# A nanobody against a Rhodocyclales sensor kinase

The target is a putative two-component sensor histidine kinase from Rhodocyclales, possibly just one domain of it.

Target sequence: MRILVIDDDVDGADALAALLTQSGHDVEVAYEGSQALGLSFAAEAAIVDLTMPAMDGFEVARRLRQAYGASLRLIAFSGHDDDVTKRRVKVDFDGYLRKPASLADIYKALQR

Starting nanobody: EVQLVESGGGLVQAGGSLRLSCVASGILVEDHRLAWYRQPPGNERDWVATIADDVTSYADSVKGRFTVSRDNAKNTLYLQMNSLEPEDTATYYCWDFNSRIWGQGTLVTVSS

This is the structural model for those sequences.
Amino acid sequence: MRILVIDDDVDGADALAALLTQSGHDVEVAYEGSQALGLSFAAEAAIVDLTMPAMDGFEVARRLRQAYGASLRLIAFSGHDDDVTKRRVKVDFDGYLRKPASLADIYKALQR
Amino acid sequence: EVQLVESGGGLVQAGGSLRLSCVASGILVEDHRLAWYRQPPGNERDWVATIADDVTSYADSVKGRFTVSRDNAKNTLYLQMNSLEPEDTATYYCWDFNSRIWGQGTLVTVSS
């Protein structure tokens, strides 16, 4: 699967990308929203960190939906667990991963 | 089993308004994440708007002009389209993210 990882935590993003690559996925990493939106990568799924201080992860998700359409799986990745965040995630995302996530949780979120 | 049936499309002058309906069977619209998409002639399907629970999200091109809503008693999803432009000409589809089912579409033509 072609997967885009978007997270301003360089070490965390690279670690997640390495795990997904070891699992046989084709992974691109972006450390900010503008970088992600500028890539020529035909992603089938995107894992978007919601806790980035420099950009709104919900805005990134909306723009990815506009660019990629209905088939893109959008997965929120966050340390937050409050009800407001969960309700907003339900509209803009297909799934939610709490940090830290197990490999099994990641695979479940990537399935349709 | 799951069916989505769109209606309300037609020919309208630029600046006009239309309301599209999507009647669902086999699901309850109140429990599902539902969206409107549109396919301009000769192009791919573009995301328009999504509703889940009481939260909505819109593509930039329609924000402020289109409103997605639902009537749980009629099991129907609506798209109110105001200030229509020729660029809004498309076949409009209802989409259910939960069941991954498309409606058959309803054609909207906006004349200049």
């Amino acid at each position: 699967m072609r997967i885009l990882v978007i997270d301003d935590d360089v070490d965390g993003a690279d670690a997640l990308a390495a795990l997904l690559t070891q699992s046989g996925h084709d992974v691109e990493v972006a450390y900010e929203g503008s970088q992600a939106l500028g890539l020529s990568f035909a992603a089938e799924a995107a894992i978007v960190d919601l806790t980035m201080p420099a950009m709104d992860g919900f805005e990134v998700a909306r723009r990815l939906r506009q660019a990629y359409g209905a088939s893109l799986r959008l997965i929120a990745f966050s340390g937050h667990d409050d009800d407001v965040t969960k309700r907003r995630v339900k509209v803009d995302f297909d799934g939610y991963l709490r940090k830290p996530a197990s490999l099994a949780d990641i695979y479940k979120a990537l399935q349709r | 089993e799951v069916q989505l049936v769109e209606s309300g499309g037609g020919l309208v002058q630029a600046g006009g308004s239309l309301r599209l309906s999507c009647v669902a069977s086999g699901i309850l619209v109140e429990d599902h994440r539902l969206a409107w998409y549109r396919q301009p002639p000769g192009n791919e399907r573009d995301w328009v708007a999504t509703i889940a629970d009481d939260v909505t999200s819109y593509a930039d091109s329609v924000k402020g002009r289109f409103t997605v809503s639902r009537d749980n008693a009629k099991n129907t999803l609506y798209l109110q389209m105001n200030s229509l432009e020729p660029e809004d000409t498309a076949t409009y589809y209802c989409w259910d993210f939960n069941s991954r089912i498309w409606g058959q579409g309803t054609l909207v033509t906006v004349s200049s």

The site spans two main stretches of the target, one including Arg62, Arg65, Gln66 and Ala70, the other running from Arg87 to Asp94. The nanobody meets them with its three binding loops (CDR1, CDR2 and CDR3) and part of its framework. Numbering is sequential along each chain and follows no antibody scheme.

The structures and binding effects here may be plausible, but all are computed rather than measured. Each candidate makes swaps in the working design, the best nanobody so far, and is compared with it.

## CDR2 and CDR3 around target Lys90, Val91 and Arg112

The first candidate is Asp53→Thr/Arg100→Thr. In CDR2, Asp53 rests against target Lys90 and forms a salt bridge with it, while Arg100 of CDR3 lies near the like-charged target Arg112. Predicted affinity falls. The variant cannot be placed reliably, but losing the salt bridge may outweigh any relief from repulsion.

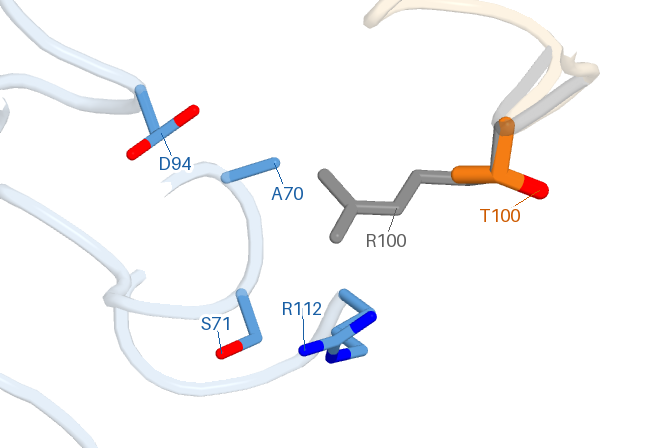
Arg100→Thr is overlaid on the earlier pose, with the old side chain gray, the new one orange, and target residues including Asp94 and Arg112 blue. These views use one predicted model apiece and draw its polar contacts as dashes; the text goes by what most predictions agree on, which may be fewer bonds.

Thr50→Ser/Tyr58→Trp alters two CDR2 residues: Thr50 touches target Val91, and the Tyr58 backbone hydrogen-bonds to target Arg62. This candidate is predicted to bind worse. Its new contacts are uncertain; serine lacks a methyl group that may suit the valine, though either swap could be responsible.

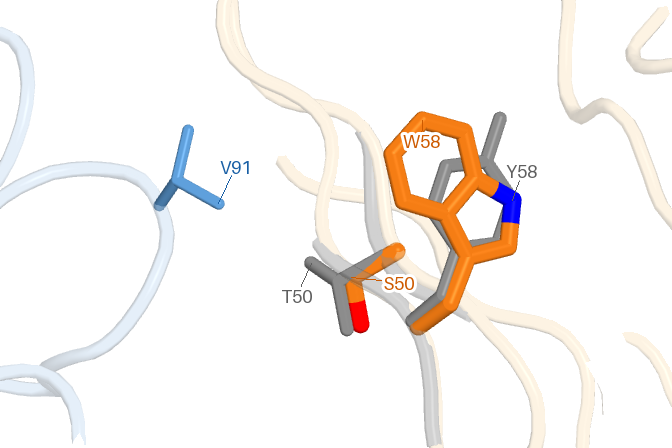
Thr50→Ser/Tyr58→Trp is overlaid on the earlier pose, with target Val91.

Ser57→Tyr replaces a CDR2 serine that hydrogen-bonds to target Asp92. The swap is computed to be unfavorable. No dependable pose emerges, but tyrosine's ring probably carries its hydroxyl too far out to keep that bond.

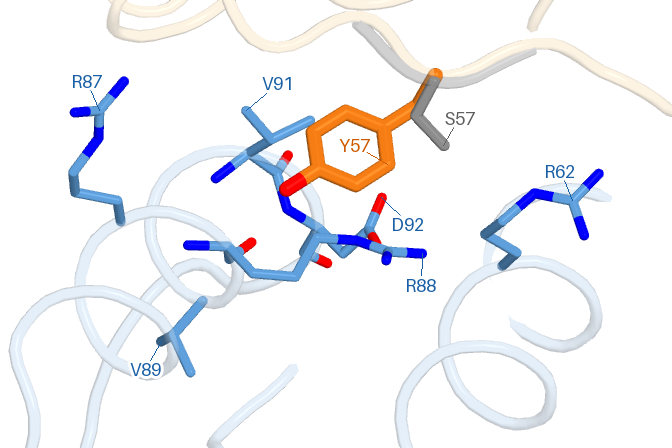
Ser57→Tyr is overlaid on the earlier pose, near target Arg62, Val91 and Asp92.

In Ala52→Ile/Arg100→Phe, the original CDR2 alanine nestles against target Lys90 and Val91, and the arginine neighbors target Arg112. Predicted binding is weaker. Isoleucine may crowd a snug spot, although an unsettled pose and paired swaps leave the cause open.

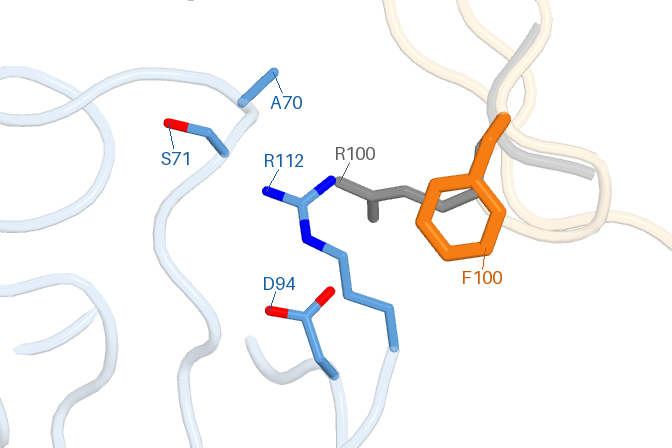
Arg100→Phe is overlaid on the earlier pose, near target Ala70, Asp94 and Arg112.

Val55→Asp changes another CDR2 residue that leans on target Val91. The result is expected to be a weaker binder. Its geometry is unresolved, but a carboxylate would plausibly lose water beside a nonpolar side chain and get little in return. The starting nanobody remains the working design.

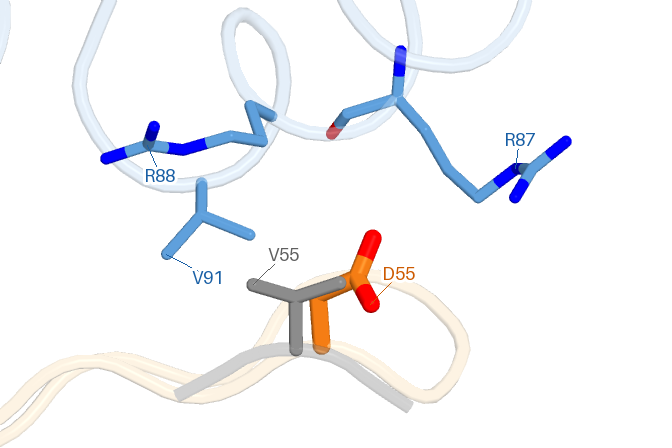
Val55→Asp is shown with target Arg87, Arg88 and Val91.

## CDR1 and the target backbone beside Asp94

Arg33→Lys changes a CDR1 residue that forms a salt bridge with target Asp94 and hydrogen-bonds to the target backbone at Lys90, Val91 and Phe93, close to target Arg65. Predicted affinity rises, and this becomes the working design. Lys33 keeps the salt bridge and the bonds to target Lys90 and Phe93, and now lies against target Val91. Its slimmer tip may fit among the backbone oxygens more easily while preserving the charge.

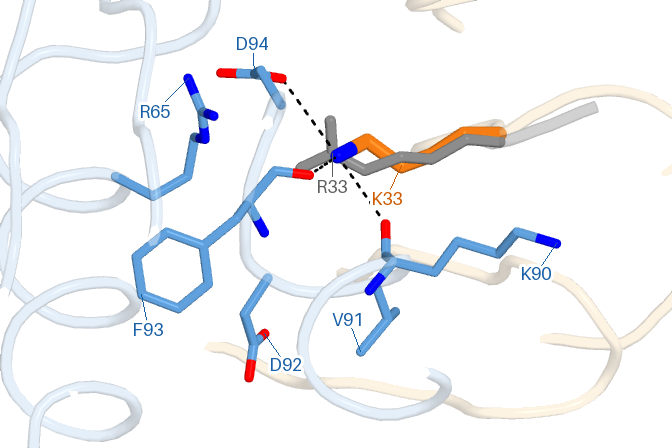
Arg33→Lys is shown with target Arg65 and Lys90 through Asp94.

## CDR2 from target Lys90 to Gln66

Asp53→Ile puts a branched hydrocarbon in place of the salt-bridge partner of target Lys90. Predicted binding is much weaker. The new contacts cannot be assigned, but isoleucine has no charge with which to pair with the lysine, a likely cause.

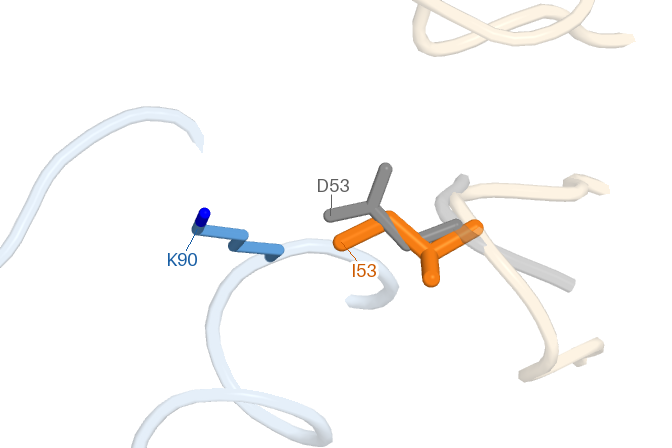
Asp53→Ile is shown with target Lys90.

Tyr58→Trp/Ala59→Leu enlarges neighboring CDR2 residues, of which Tyr58 now only grazes target Arg62 and Ala59 touches target Gln66. The pair is computed to be unfavorable. Both new residues keep those contacts. Elsewhere, nanobody Asp54 gains a salt bridge to target Arg87, while nanobody Asp60 loses its backbone hydrogen bond to target Gln66. The extra bulk may shift this segment at a net cost.

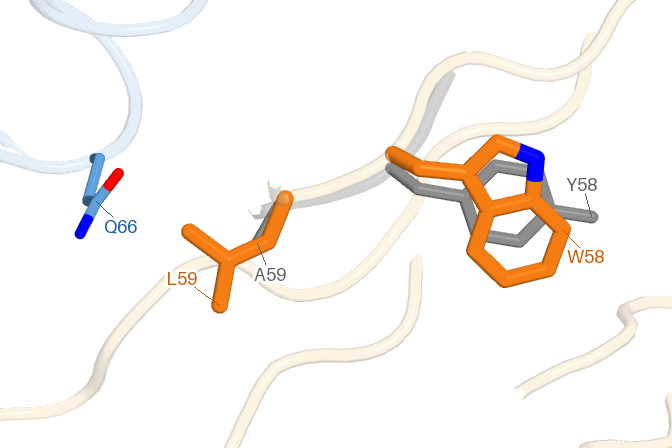
Tyr58→Trp/Ala59→Leu is shown with target Gln66.

Ser57→Lys introduces a positive charge where serine touches target Val91 and hydrogen-bonds to target Asp92. Predicted affinity falls sharply. The complex is poorly defined, but lysine may be too long to use the nearby acid as serine does.

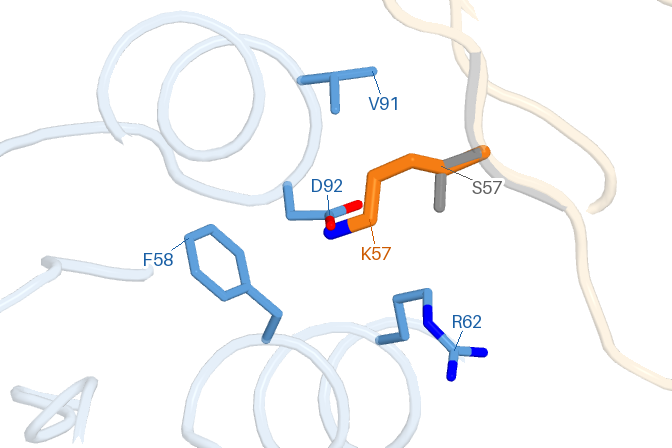
Ser57→Lys is overlaid on the earlier pose, near target Arg62, Val91 and Asp92.

Asp53→Gly removes the side chain that pairs with target Lys90. This candidate is predicted to bind far worse, and it has no trustworthy pose. Glycine may loosen the loop, but the missing negative charge is the feature it shares with threonine and isoleucine here.

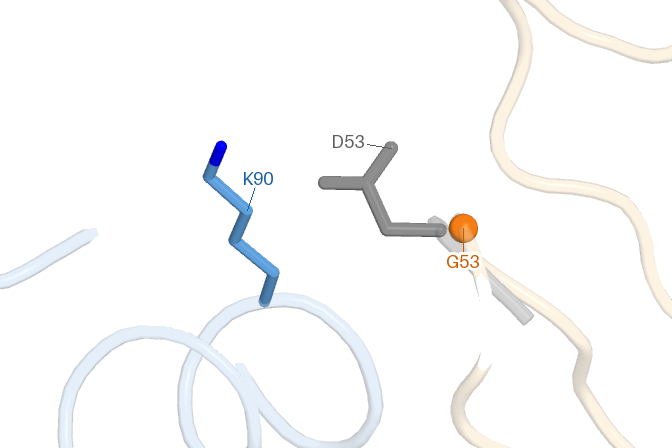
Asp53→Gly is shown with target Lys90.

## CDR3 and CDR1 around target Arg65 and Asp94

Phe97→Leu replaces a CDR3 ring that lies against target Arg65. The swap is computed to be strongly unfavorable. With no reliable placement, the contacts offer no explanation. The working design still carries only Arg33→Lys.

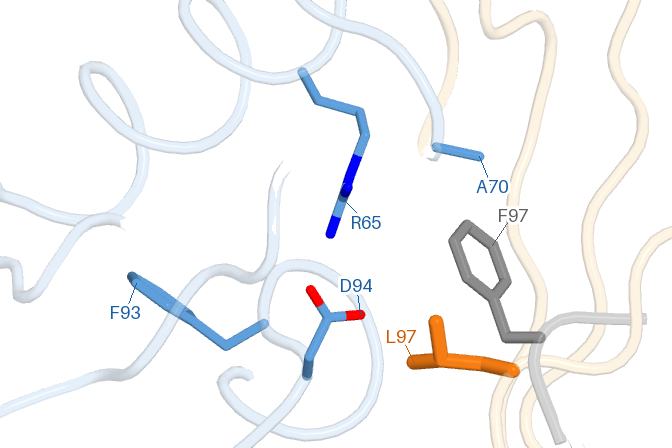
Phe97→Leu is shown with target Arg65, Ala70, Phe93 and Asp94.

Leu28→Ile/Asn98→Asp changes a CDR1 residue and a CDR3 residue, neither in consistent contact with the target. Predicted binding is stronger, and both swaps are carried forward. Ile28 still has no regular partner, while Asp98 just brushes target Arg112. Nanobody Thr56 gains a backbone hydrogen bond to target Arg88, and nanobody Ala52 loses touch with target Val91. Charge attraction at Asp98 may help, but neither swap is tested alone.

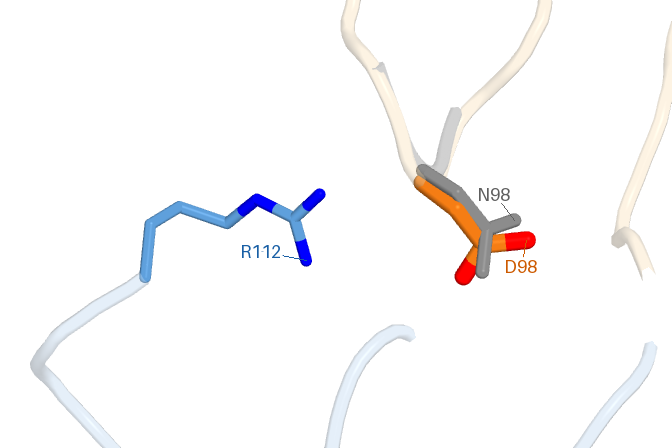
Asn98→Asp is shown with target Arg112.

Lys33→Asp reverses the charge of the residue that engages target Asp94 and the adjacent backbone. This is expected to be a far weaker binder. Although its pose is uncertain, aspartate would probably repel that acid, and it cannot donate hydrogen bonds to backbone oxygens.

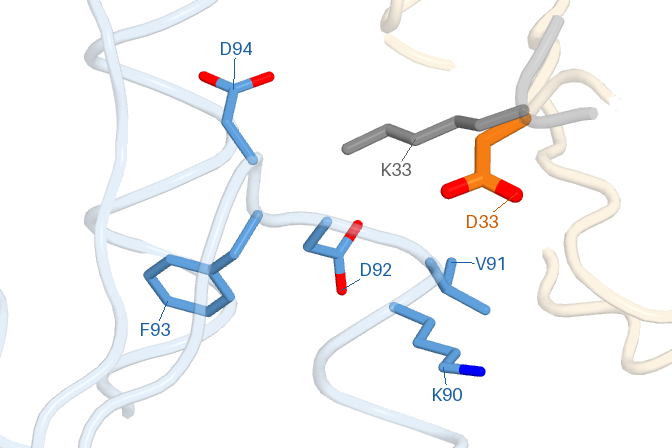
Lys33→Asp is shown with target Lys90 through Asp94.

Phe97→Ser exchanges the ring against target Arg65 for a small polar side chain. Predicted affinity rises greatly, and the swap joins the working design. Ser97 makes no lasting target contact, so new contacts do not explain the gain. Perhaps these charged surroundings suit a small, hydrated residue better than either phenylalanine or leucine, although leucine was tried before Ile28 and Asp98 were present.

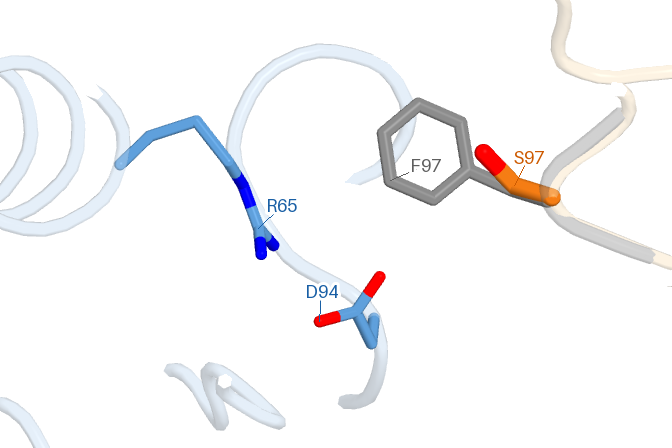
Phe97→Ser is shown with target Arg65 and Asp94.

## CDR1 and CDR2 along target Arg87 to Asp94

Lys33→Trp places a large aromatic group where lysine bonds to target Asp94 and the backbone of target Lys90, Val91 and Phe93. The candidate is predicted to bind much worse. Its arrangement is unclear, but tryptophan cannot form the salt bridge and is probably too bulky.

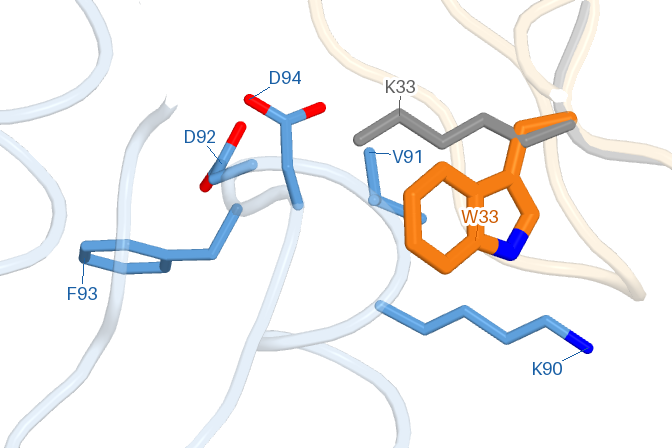
Lys33→Trp is overlaid on the earlier pose, with target Lys90 through Asp94.

Ser57→Arg lengthens the side chain that hydrogen-bonds to target Asp92. Predicted affinity falls steeply. Arg57 does form a salt bridge with that aspartate and touches target Val91, but it also approaches the positive target Arg88, and nanobody Val55 loses contact with target Arg87. As with tyrosine and lysine, size is a likely problem, and a new salt bridge need not repay the cost of crowding and repulsion.

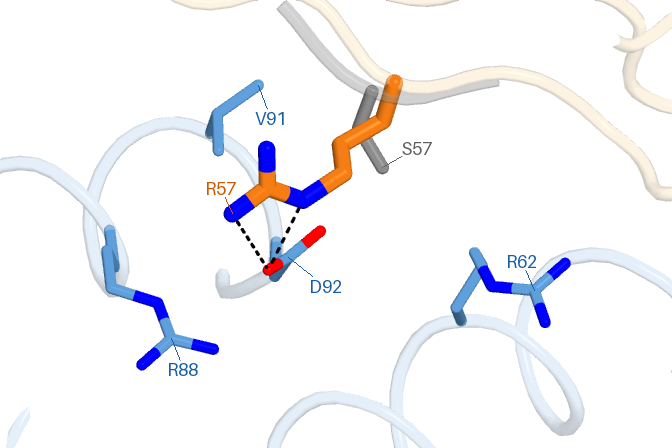
Ser57→Arg is shown with target Arg62, Arg88, Val91 and Asp92.

Lys33→Ile/Val55→Tyr replaces both the lysine paired with target Asp94 and the valine resting on target Arg87 and Val91. Predicted binding is far weaker. No clear pose is found; losing the lysine's polar bonds could be enough, though the larger tyrosine may contribute.

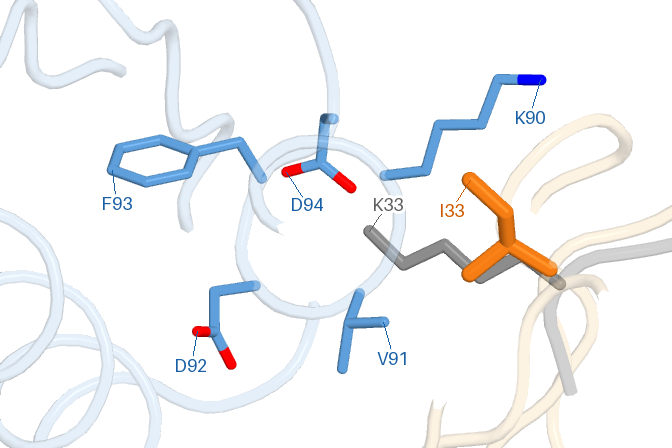
Lys33→Ile is shown with target Lys90 through Asp94.

## The whole interface

The best design overall carries Leu28→Ile/Arg33→Lys/Phe97→Ser/Asn98→Asp. It is predicted to bind far better than the starting nanobody, and its interface is modelled with confidence.

Final sequence: EVQLVESGGGLVQAGGSLRLSCVASGIIVEDHKLAWYRQPPGNERDWVATIADDVTSYADSVKGRFTVSRDNAKNTLYLQMNSLEPEDTATYYCWDSDSRIWGQGTLVTVSS

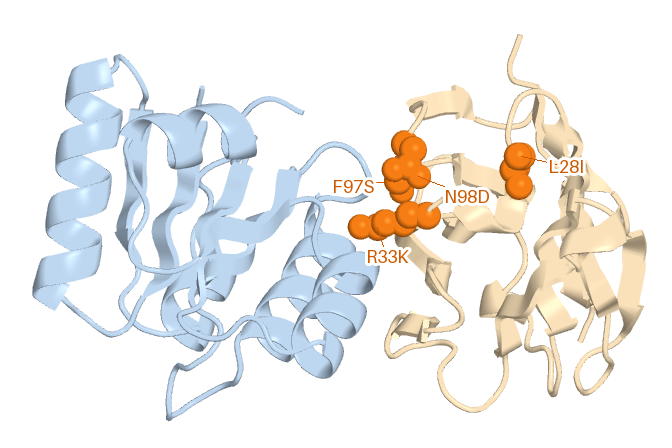
The final complex shows the target in pale blue and the nanobody in pale orange, with side chains that differ from the start as orange spheres.

The predictions favor a binder with two well-placed charges: lysine at position 33, reaching target Asp94 and the neighboring backbone, and aspartate at 53, paired with target Lys90. They favor serine at 57, beside target Asp92, and at 97, near target Arg65. Nanobody Ile28 and Asp98 are supported only as a pair.

Compact nanobody residues Thr50, Ala52 and Val55 cover target Lys90 and Val91. Nanobody Tyr37, Trp47, Trp95 and Trp102 supply aromatic contacts between target Arg62 and Ala70, though no swap tests them. The changes to avoid, on these predictions, are removing the charge at 33 or 53, putting an acid at 55, enlarging 57, enlarging 58 and 59 together, and using a bulky hydrophobic residue at 97.